The target is a Fur family transcriptional regulator from Geobacteraceae.

Target sequence: MRDANEFKKTKLDQLHALCRAKGLPLTVQRTVIMDALAARTDHPTADEIYEEVKPLLTGVSRTTVYRVLEAFVAHGLVQKIGSSAAKAHFDADVARHHHLECIRCGAISDIPHCEAYDIPLPSSEGNRHQVLDYAIHFRGVCARCRFAGQDPPEESA

Starting minibinder sequence: QPEPYYFSLRNYTDEQRALLDALGEDLLDRYGGNLSPEVWAALLKFDEAVARGDDDDSYLLIYPDGRVFFGNRDASQ

Structure prediction before any mutation:
């Protein structure tokens, strides 16, 4: 449903505003990496973004792409999705939504928010904690891993 | 003994930039991109100081075991 071009424009505007506020140059590298990430809905790893932008950014190093993505996370432009796998996944959509981590392959999928997932935040009244937000991290087996070696759902041999 | 690699903001040459990239690649290969938040924070502080064109005594240490530290050399020595 989200307009992909509008979302990318929003993310690039946010990057521009951050760079101006922090005295950081808005470089071609940062712009191309954000544009690539904002276009994805499959929550890529940094290596996957690197492979995508490598032909666009002549001479860019893998470590540069990792460091740019981590900077985006540190500044709140991008969300890093934790997993039991060794590699982190990245999501340019920092608005509240939920994720499914596949425990077999590590793939991260979106789970749309709906009213069934509404959780009242713990009260801050009389409490020393201030709760700001929540996200539900589901763990399971993705469709691809569920049917590994078989195309349709059928009796396992 | 594990002596760290040292990167000084004031003397950050193209050769040191290439060395930092090679060390970063080695760290990413060894740890699958799962460096600790403290390591990322140190790298970010140095990267942003470089990007701003800061001219101070900031430095970065990278140990063979994967530890990374960002600091600013005390002017009092």

All structures described here, and all judgments of whether a change strengthens, weakens or preserves binding, are computed rather than measured.

The first step, E25L+D29K, replaces Glu25 and Asp29 in the binder's first helix. Both form salt bridges with target Arg62, and Glu25 also packs against it. Relative to the starting design, the pair is predicted to strongly disfavor complex formation, and it is dropped. The variant has no reliably modelled binding mode. Removing both negative charges and placing a lysine near the arginine probably turns attraction into repulsion, although the effects of the two changes cannot be separated.

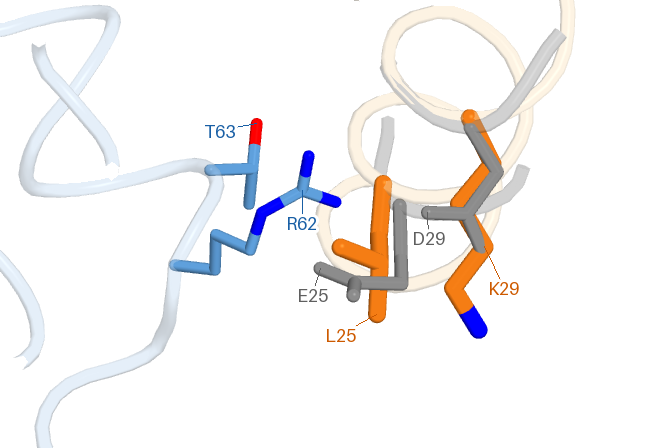
E25L+D29K is overlaid on the earlier design's pose near target Arg62 and Thr63, with old side chains in gray, new ones in orange and target residues in blue. Here and below, any dashes link polar atoms that lie close in one sampled model; some don't hold up in repeat predictions, and the text doesn't count them.

The next step is E48W in the second helix, where binder Glu48 lies against target Leu24 and hydrogen-bonds to His75. In the calculations, the mutant looks like a large setback and is discarded. No dependable pose emerges for it. Tryptophan cannot accept a hydrogen bond as the carboxylate does, and its indole ring may be too bulky for this site.

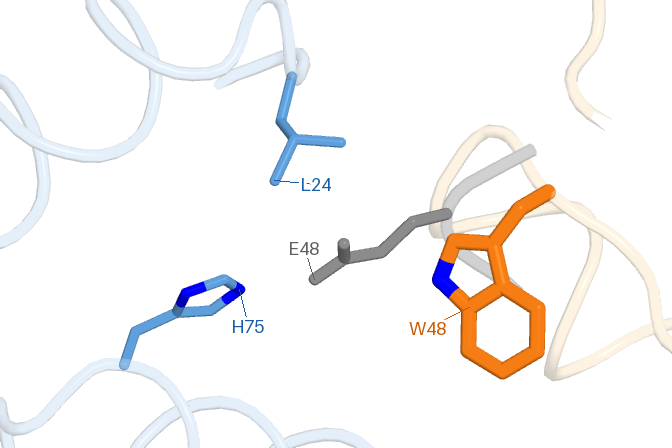
E48W is overlaid on the earlier design's pose beside target Leu24 and His75.

D29Y alters binder Asp29 alone, one of the salt-bridge partners of target Arg62. Should it be adopted, the target is expected to be held more weakly, so the aspartate stays. Tyr29 finds no lasting partner, and binder Leu43 loses its packing against target Arg67. An aromatic ring appears to be a poor substitute for a negative charge opposite Arg62.

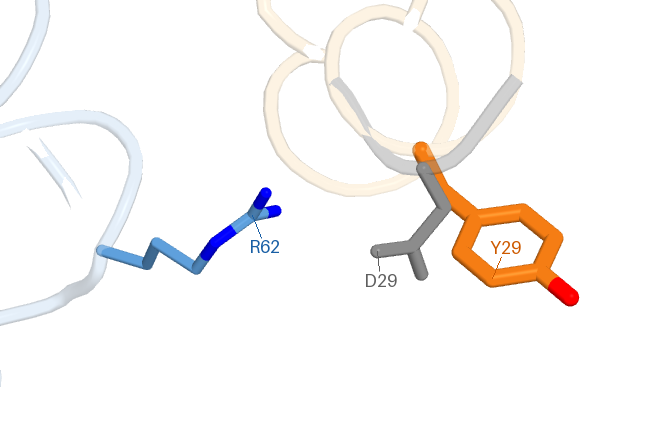
D29Y is shown with target Arg62.

G32N adds a side chain in the loop between the two helices, where binder Gly32 only grazes target Ala86 and Lys87. Our calculations indicate that the change favors complex formation, and the variant becomes the best design so far. Asn32 rests against Lys87, while binder Leu28 loses contact with target Arg62 and binder Leu43 with target Arg67. Asparagine tolerates many of the backbone conformations that glycine adopts, so it may extend the interface without straining the loop.

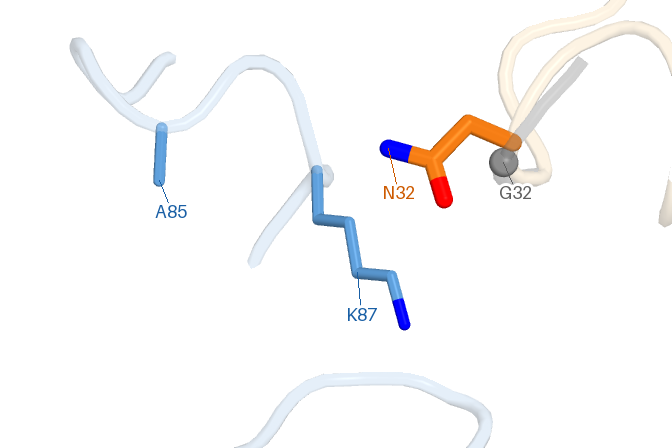
G32N is shown with target Ala85 and Lys87.

In the same loop, N34Y replaces binder Asn34, which hydrogen-bonds to the backbone of target Ala86. Relative to the best design so far, it is predicted to impair complex formation severely and is rejected. The variant cannot be placed on the target with confidence. A short amide suits close approach to a backbone, whereas tyrosine's hydroxyl sits much farther out and probably cannot reproduce the bond.

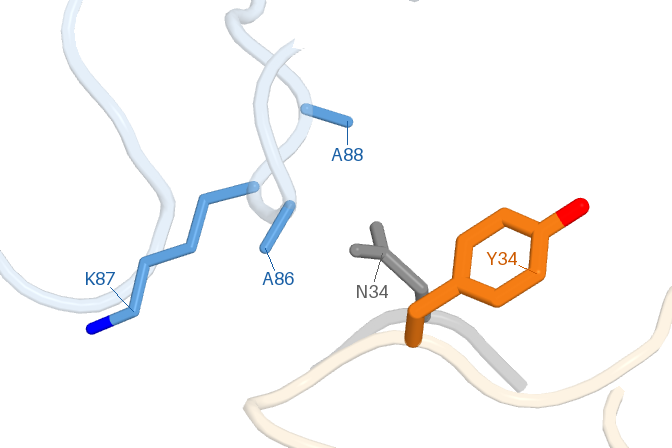
N34Y is shown with target Ala86, Lys87 and Ala88.

L28K changes binder Leu28, which at this stage packs against target Thr63 and Tyr66 from the first helix. As modelled, the mutant looks much poorer, and leucine is retained. No convincing complex is obtained. Lysine likely gives up a well-fitted hydrophobic contact while bringing a positive charge close to target Arg62.

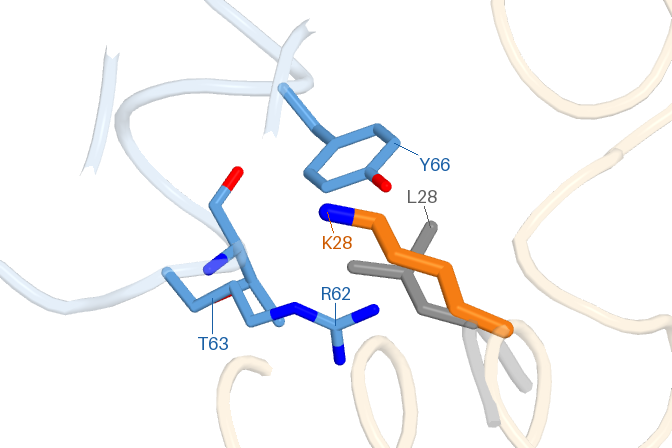
L28K is overlaid on the earlier design's pose near target Arg62, Thr63 and Tyr66.

E25N shortens and neutralizes binder Glu25, which lies along target Arg62 and forms a salt bridge with it. With this change, the target is expected to be held more tightly, and E25N joins G32N in the best design so far. Asn25 packs against target Thr63 and hydrogen-bonds to its backbone, and binder Leu28 regains contact with Arg62. The shorter side chain seems to fit the start of this target helix, where a backbone hydrogen bond may be worth more than the former salt bridge.

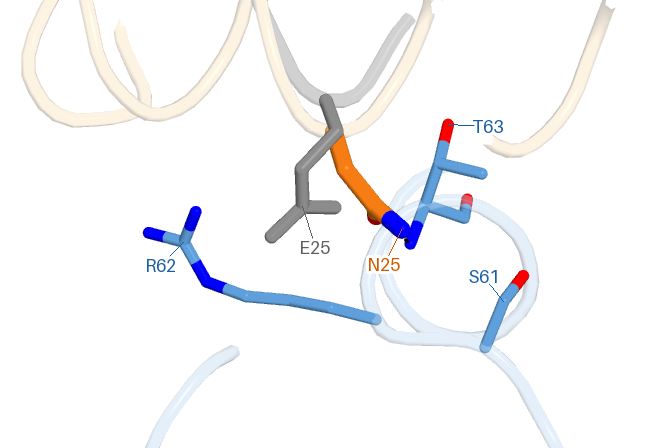
E25N is shown with target Ser61, Arg62 and Thr63.

W40I replaces binder Trp40, whose ring lies across target Tyr66, Arg67 and Glu70 from the second helix. The calculations indicate that it disfavors complex formation, so it is not kept. Ile40 still touches Tyr66 and Glu70 but no longer reaches Arg67. Binder Leu35 picks up target Tyr66, and binder Leu44 picks up Arg67 and Glu70, yet these contacts apparently do not make up for the broad, flat indole.

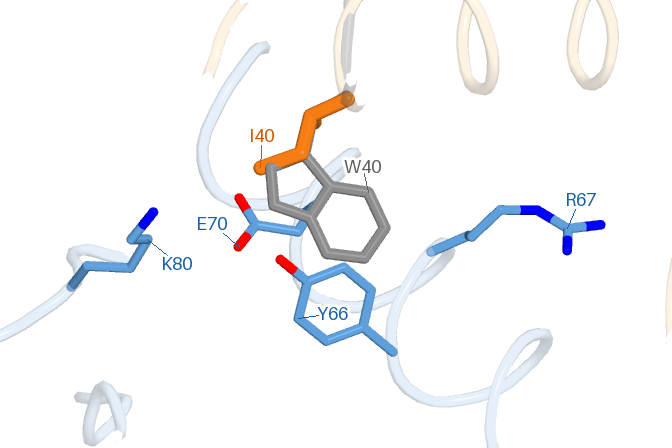
W40I is shown with target Tyr66, Arg67, Glu70 and Lys80.

D21E+L28I makes two conservative changes in the first helix. Binder Asp21 contacts target Ser61 and Thr63 and forms a salt bridge with Arg67, while binder Leu28 contacts target Arg62, Thr63 and Tyr66. Against the best design so far, the pair is predicted to disfavor complex formation markedly and is set aside. Glu21 hydrogen-bonds to Ser61 and target Thr64 and still touches Thr63, but the salt bridge is gone. Ile28 keeps leucine's partners, and binder Leu44 gains Arg67 and Glu70. The lost charge pair is a plausible cause, though the fit of a β-branched residue at position 28 could matter as well.

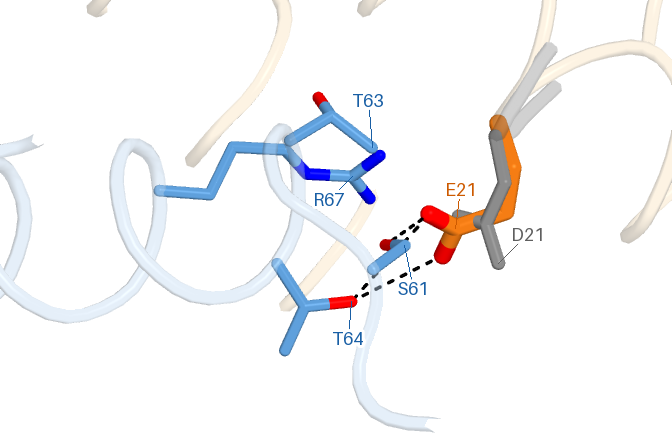
The D21E change is shown with target Ser61, Thr63, Thr64 and Arg67.

R52Q removes the charge of binder Arg52, which sits late in the second helix and only brushes target Lys22, Gly23 and Leu24. By calculation, the mutant looks like a major step backward, and arginine is kept. Gln52 packs against Leu24, binder Leu44 gains target Arg67 and Glu70, and binder Asp47 gains packing on Arg67. These contacts do not explain the result.

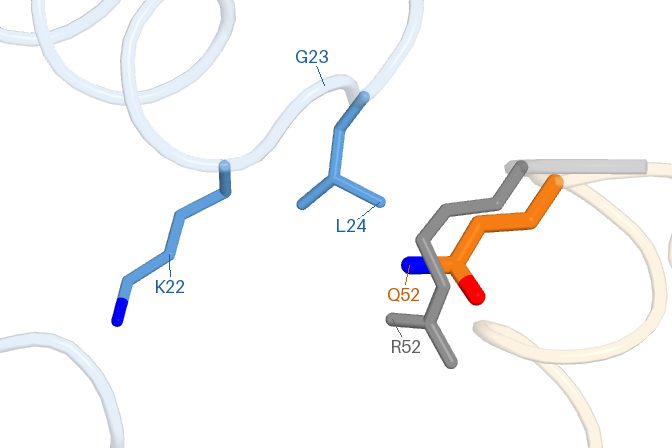
R52Q is shown with target Lys22, Gly23 and Leu24.

N25D restores a negative charge at binder position 25, where asparagine packs against target Thr63 and hydrogen-bonds to its backbone. Were it adopted, the target would be expected to be held about equally tightly, so Asn25 remains. Asp25 makes the same contacts. Since aspartate matches asparagine, and asparagine outperforms glutamate, side-chain length seems to matter more here than charge.

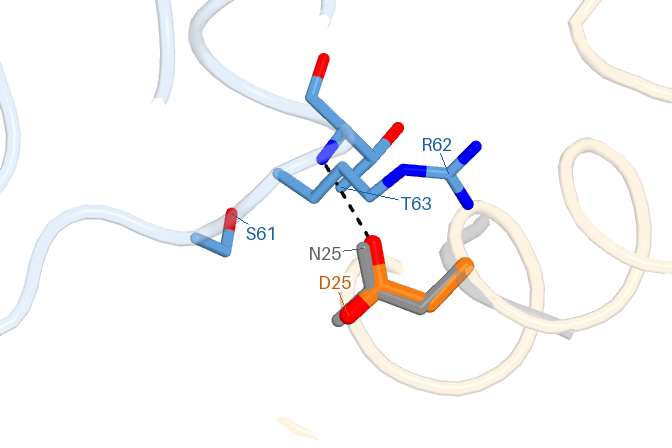
N25D is shown with target Ser61, Arg62 and Thr63.

D29S+L44Y alters both helices, replacing binder Asp29, which pairs with target Arg62, and binder Leu44, which rests on target Ala71. Our calculations indicate that the combination strongly disfavors complex formation, and neither change is carried forward. The variant has no well-defined position on the target. Serine cannot form the salt bridge, and tyrosine may crowd the surface around Ala71, so either or both could be responsible.

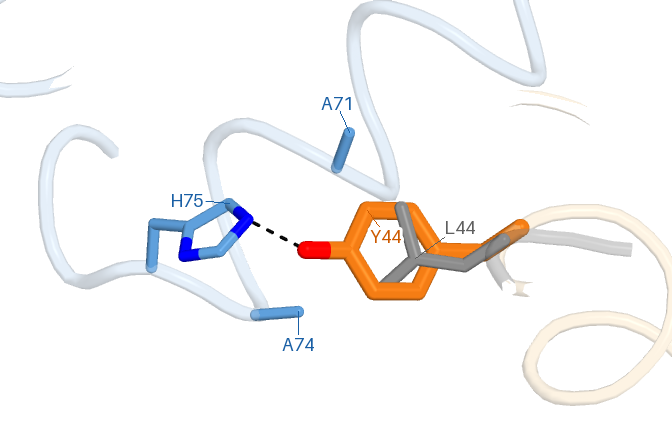
The L44Y change is shown with target Ala71, Ala74 and His75.

L43F+L44I changes adjacent residues of the second helix. Binder Leu43 now has no persistent target contact, and binder Leu44 lies against target Ala71. Relative to the best design so far, the pair is predicted to favor complex formation, and both changes are added to G32N and E25N. Phe43 packs against target Arg67, Ile44 covers Glu70 as well as Ala71, and binder Trp40 gains a hydrogen bond to Glu70. An aromatic ring suits the flat guanidinium group and aliphatic stem of arginine, and isoleucine reshapes the neighboring surface without adding bulk. The gain may come from either change or from both.

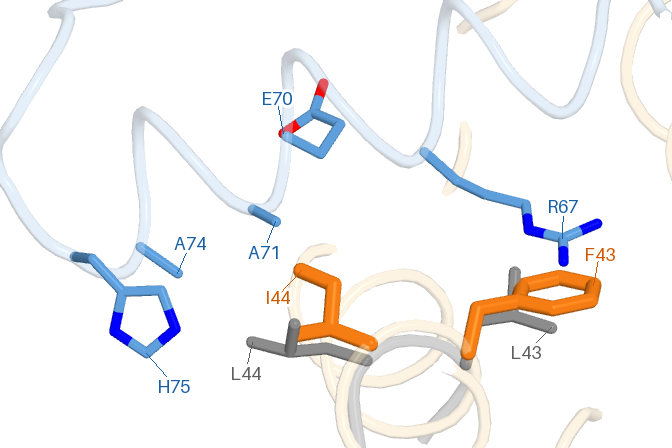
L43F+L44I is shown with target Arg67, Glu70, Ala71, Ala74 and His75.

L28F places an aromatic ring at binder position 28, where leucine contacts target Arg62, Thr63 and Tyr66. In the model, this mutant looks far less favorable and is discarded. Phe28 keeps Thr63 and Tyr66 but loses Arg62. Binder Asp21 also loses its packing on target Ser61, and binder Trp40 its hydrogen bond to target Glu70. These wider losses suggest that the larger ring disturbs the seating of both helices.

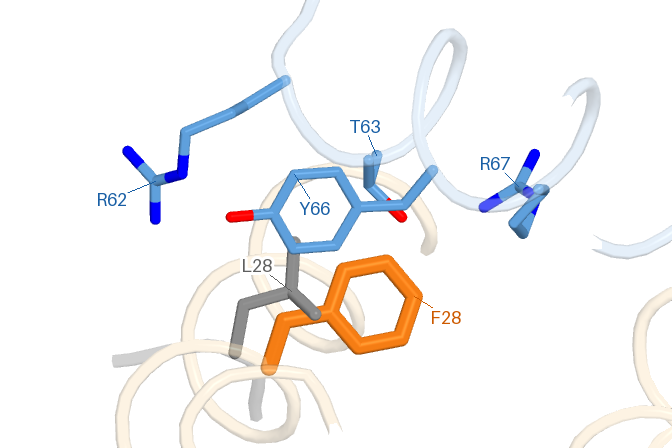
L28F is shown with target Arg62, Thr63, Tyr66 and Arg67.

L20F+G24A enlarges two residues of the first helix: binder Leu20, which scarcely reaches target Arg67, and binder Gly24, which scarcely reaches target Thr63. With both in place, the predicted hold on the target is about the same, and the pair is not adopted. Phe20 packs against Arg67, as does binder Asp47, and Ala24 packs against Thr63. Binder Asp21, however, exchanges its Arg67 salt bridge and its packing on Ser61 and Thr63 for a hydrogen bond to Ser61. The gains and losses appear to cancel.

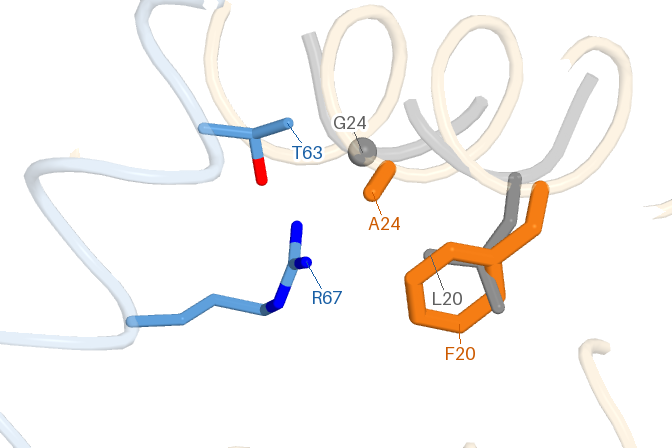
L20F+G24A is shown with target Thr63 and Arg67.

G24T introduces a small polar side chain at binder Gly24, which is in only marginal contact with target Thr63. The calculations indicate that it is roughly neutral toward complex formation, so glycine stays. Thr24 packs against Thr63 and hydrogen-bonds to target Arg67. Binder Asp21 gains hydrogen bonds to Ser61 and Thr63 but loses its packing on Ser61 and its salt bridge to Arg67, and binder Asn25 switches its hydrogen bond from the Thr63 backbone to target Arg62. Filling this gap again seems to rearrange the interface without improving it.

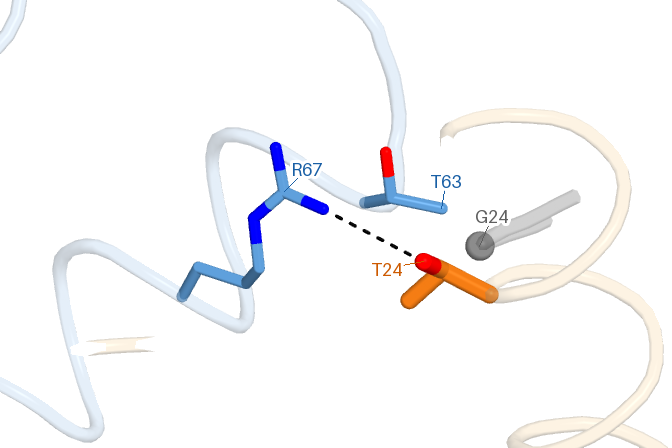
G24T is shown with target Thr63 and Arg67.

The best design overall carries E25N+G32N+L43F+L44I. It is predicted to bind far better than the starting design, with a confidently modelled interface.

Final sequence: QPEPYYFSLRNYTDEQRALLDALGNDLLDRYNGNLSPEVWAAFIKFDEAVARGDDDDSYLLIYPDGRVFFGNRDASQ

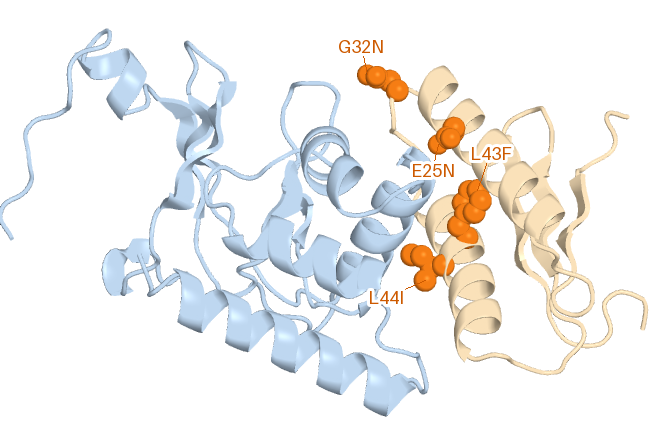
The whole final complex is shown with the target in pale blue, the binder in pale orange and the side chains that differ from the start as orange spheres.

The predictions favor a binder that covers the target helix from Arg62 to Ala71 and meets its arginines with acidic residues: binder Asp29 opposite Arg62, and binder Asp21 and Asp47 opposite Arg67. Position 25 prefers a short asparagine or aspartate that can hydrogen-bond to the backbone of target Thr63. Between these polar contacts, the favored packing comes from leucine at position 28, tryptophan at 40 and, tested only as a pair, phenylalanine at 43 with isoleucine at 44. At the edges, binder Asn32 and Asn34 engage target Lys87 and the Ala86 backbone, binder Glu48 meets target Leu24 and His75, and binder Arg52 is best retained beside target Gly23 and Leu24.

The predictions argue against removing the charge at position 29 or 52, placing lysine or phenylalanine at 28, shrinking Trp40 to isoleucine, or putting large aromatic rings in place of Asn34 or Glu48. The combinations D21E+L28I and D29S+L44Y are also disfavored. Added bulk at positions 20 and 24 brings no predicted benefit in the variants tried, probably because the new contacts displace existing ones.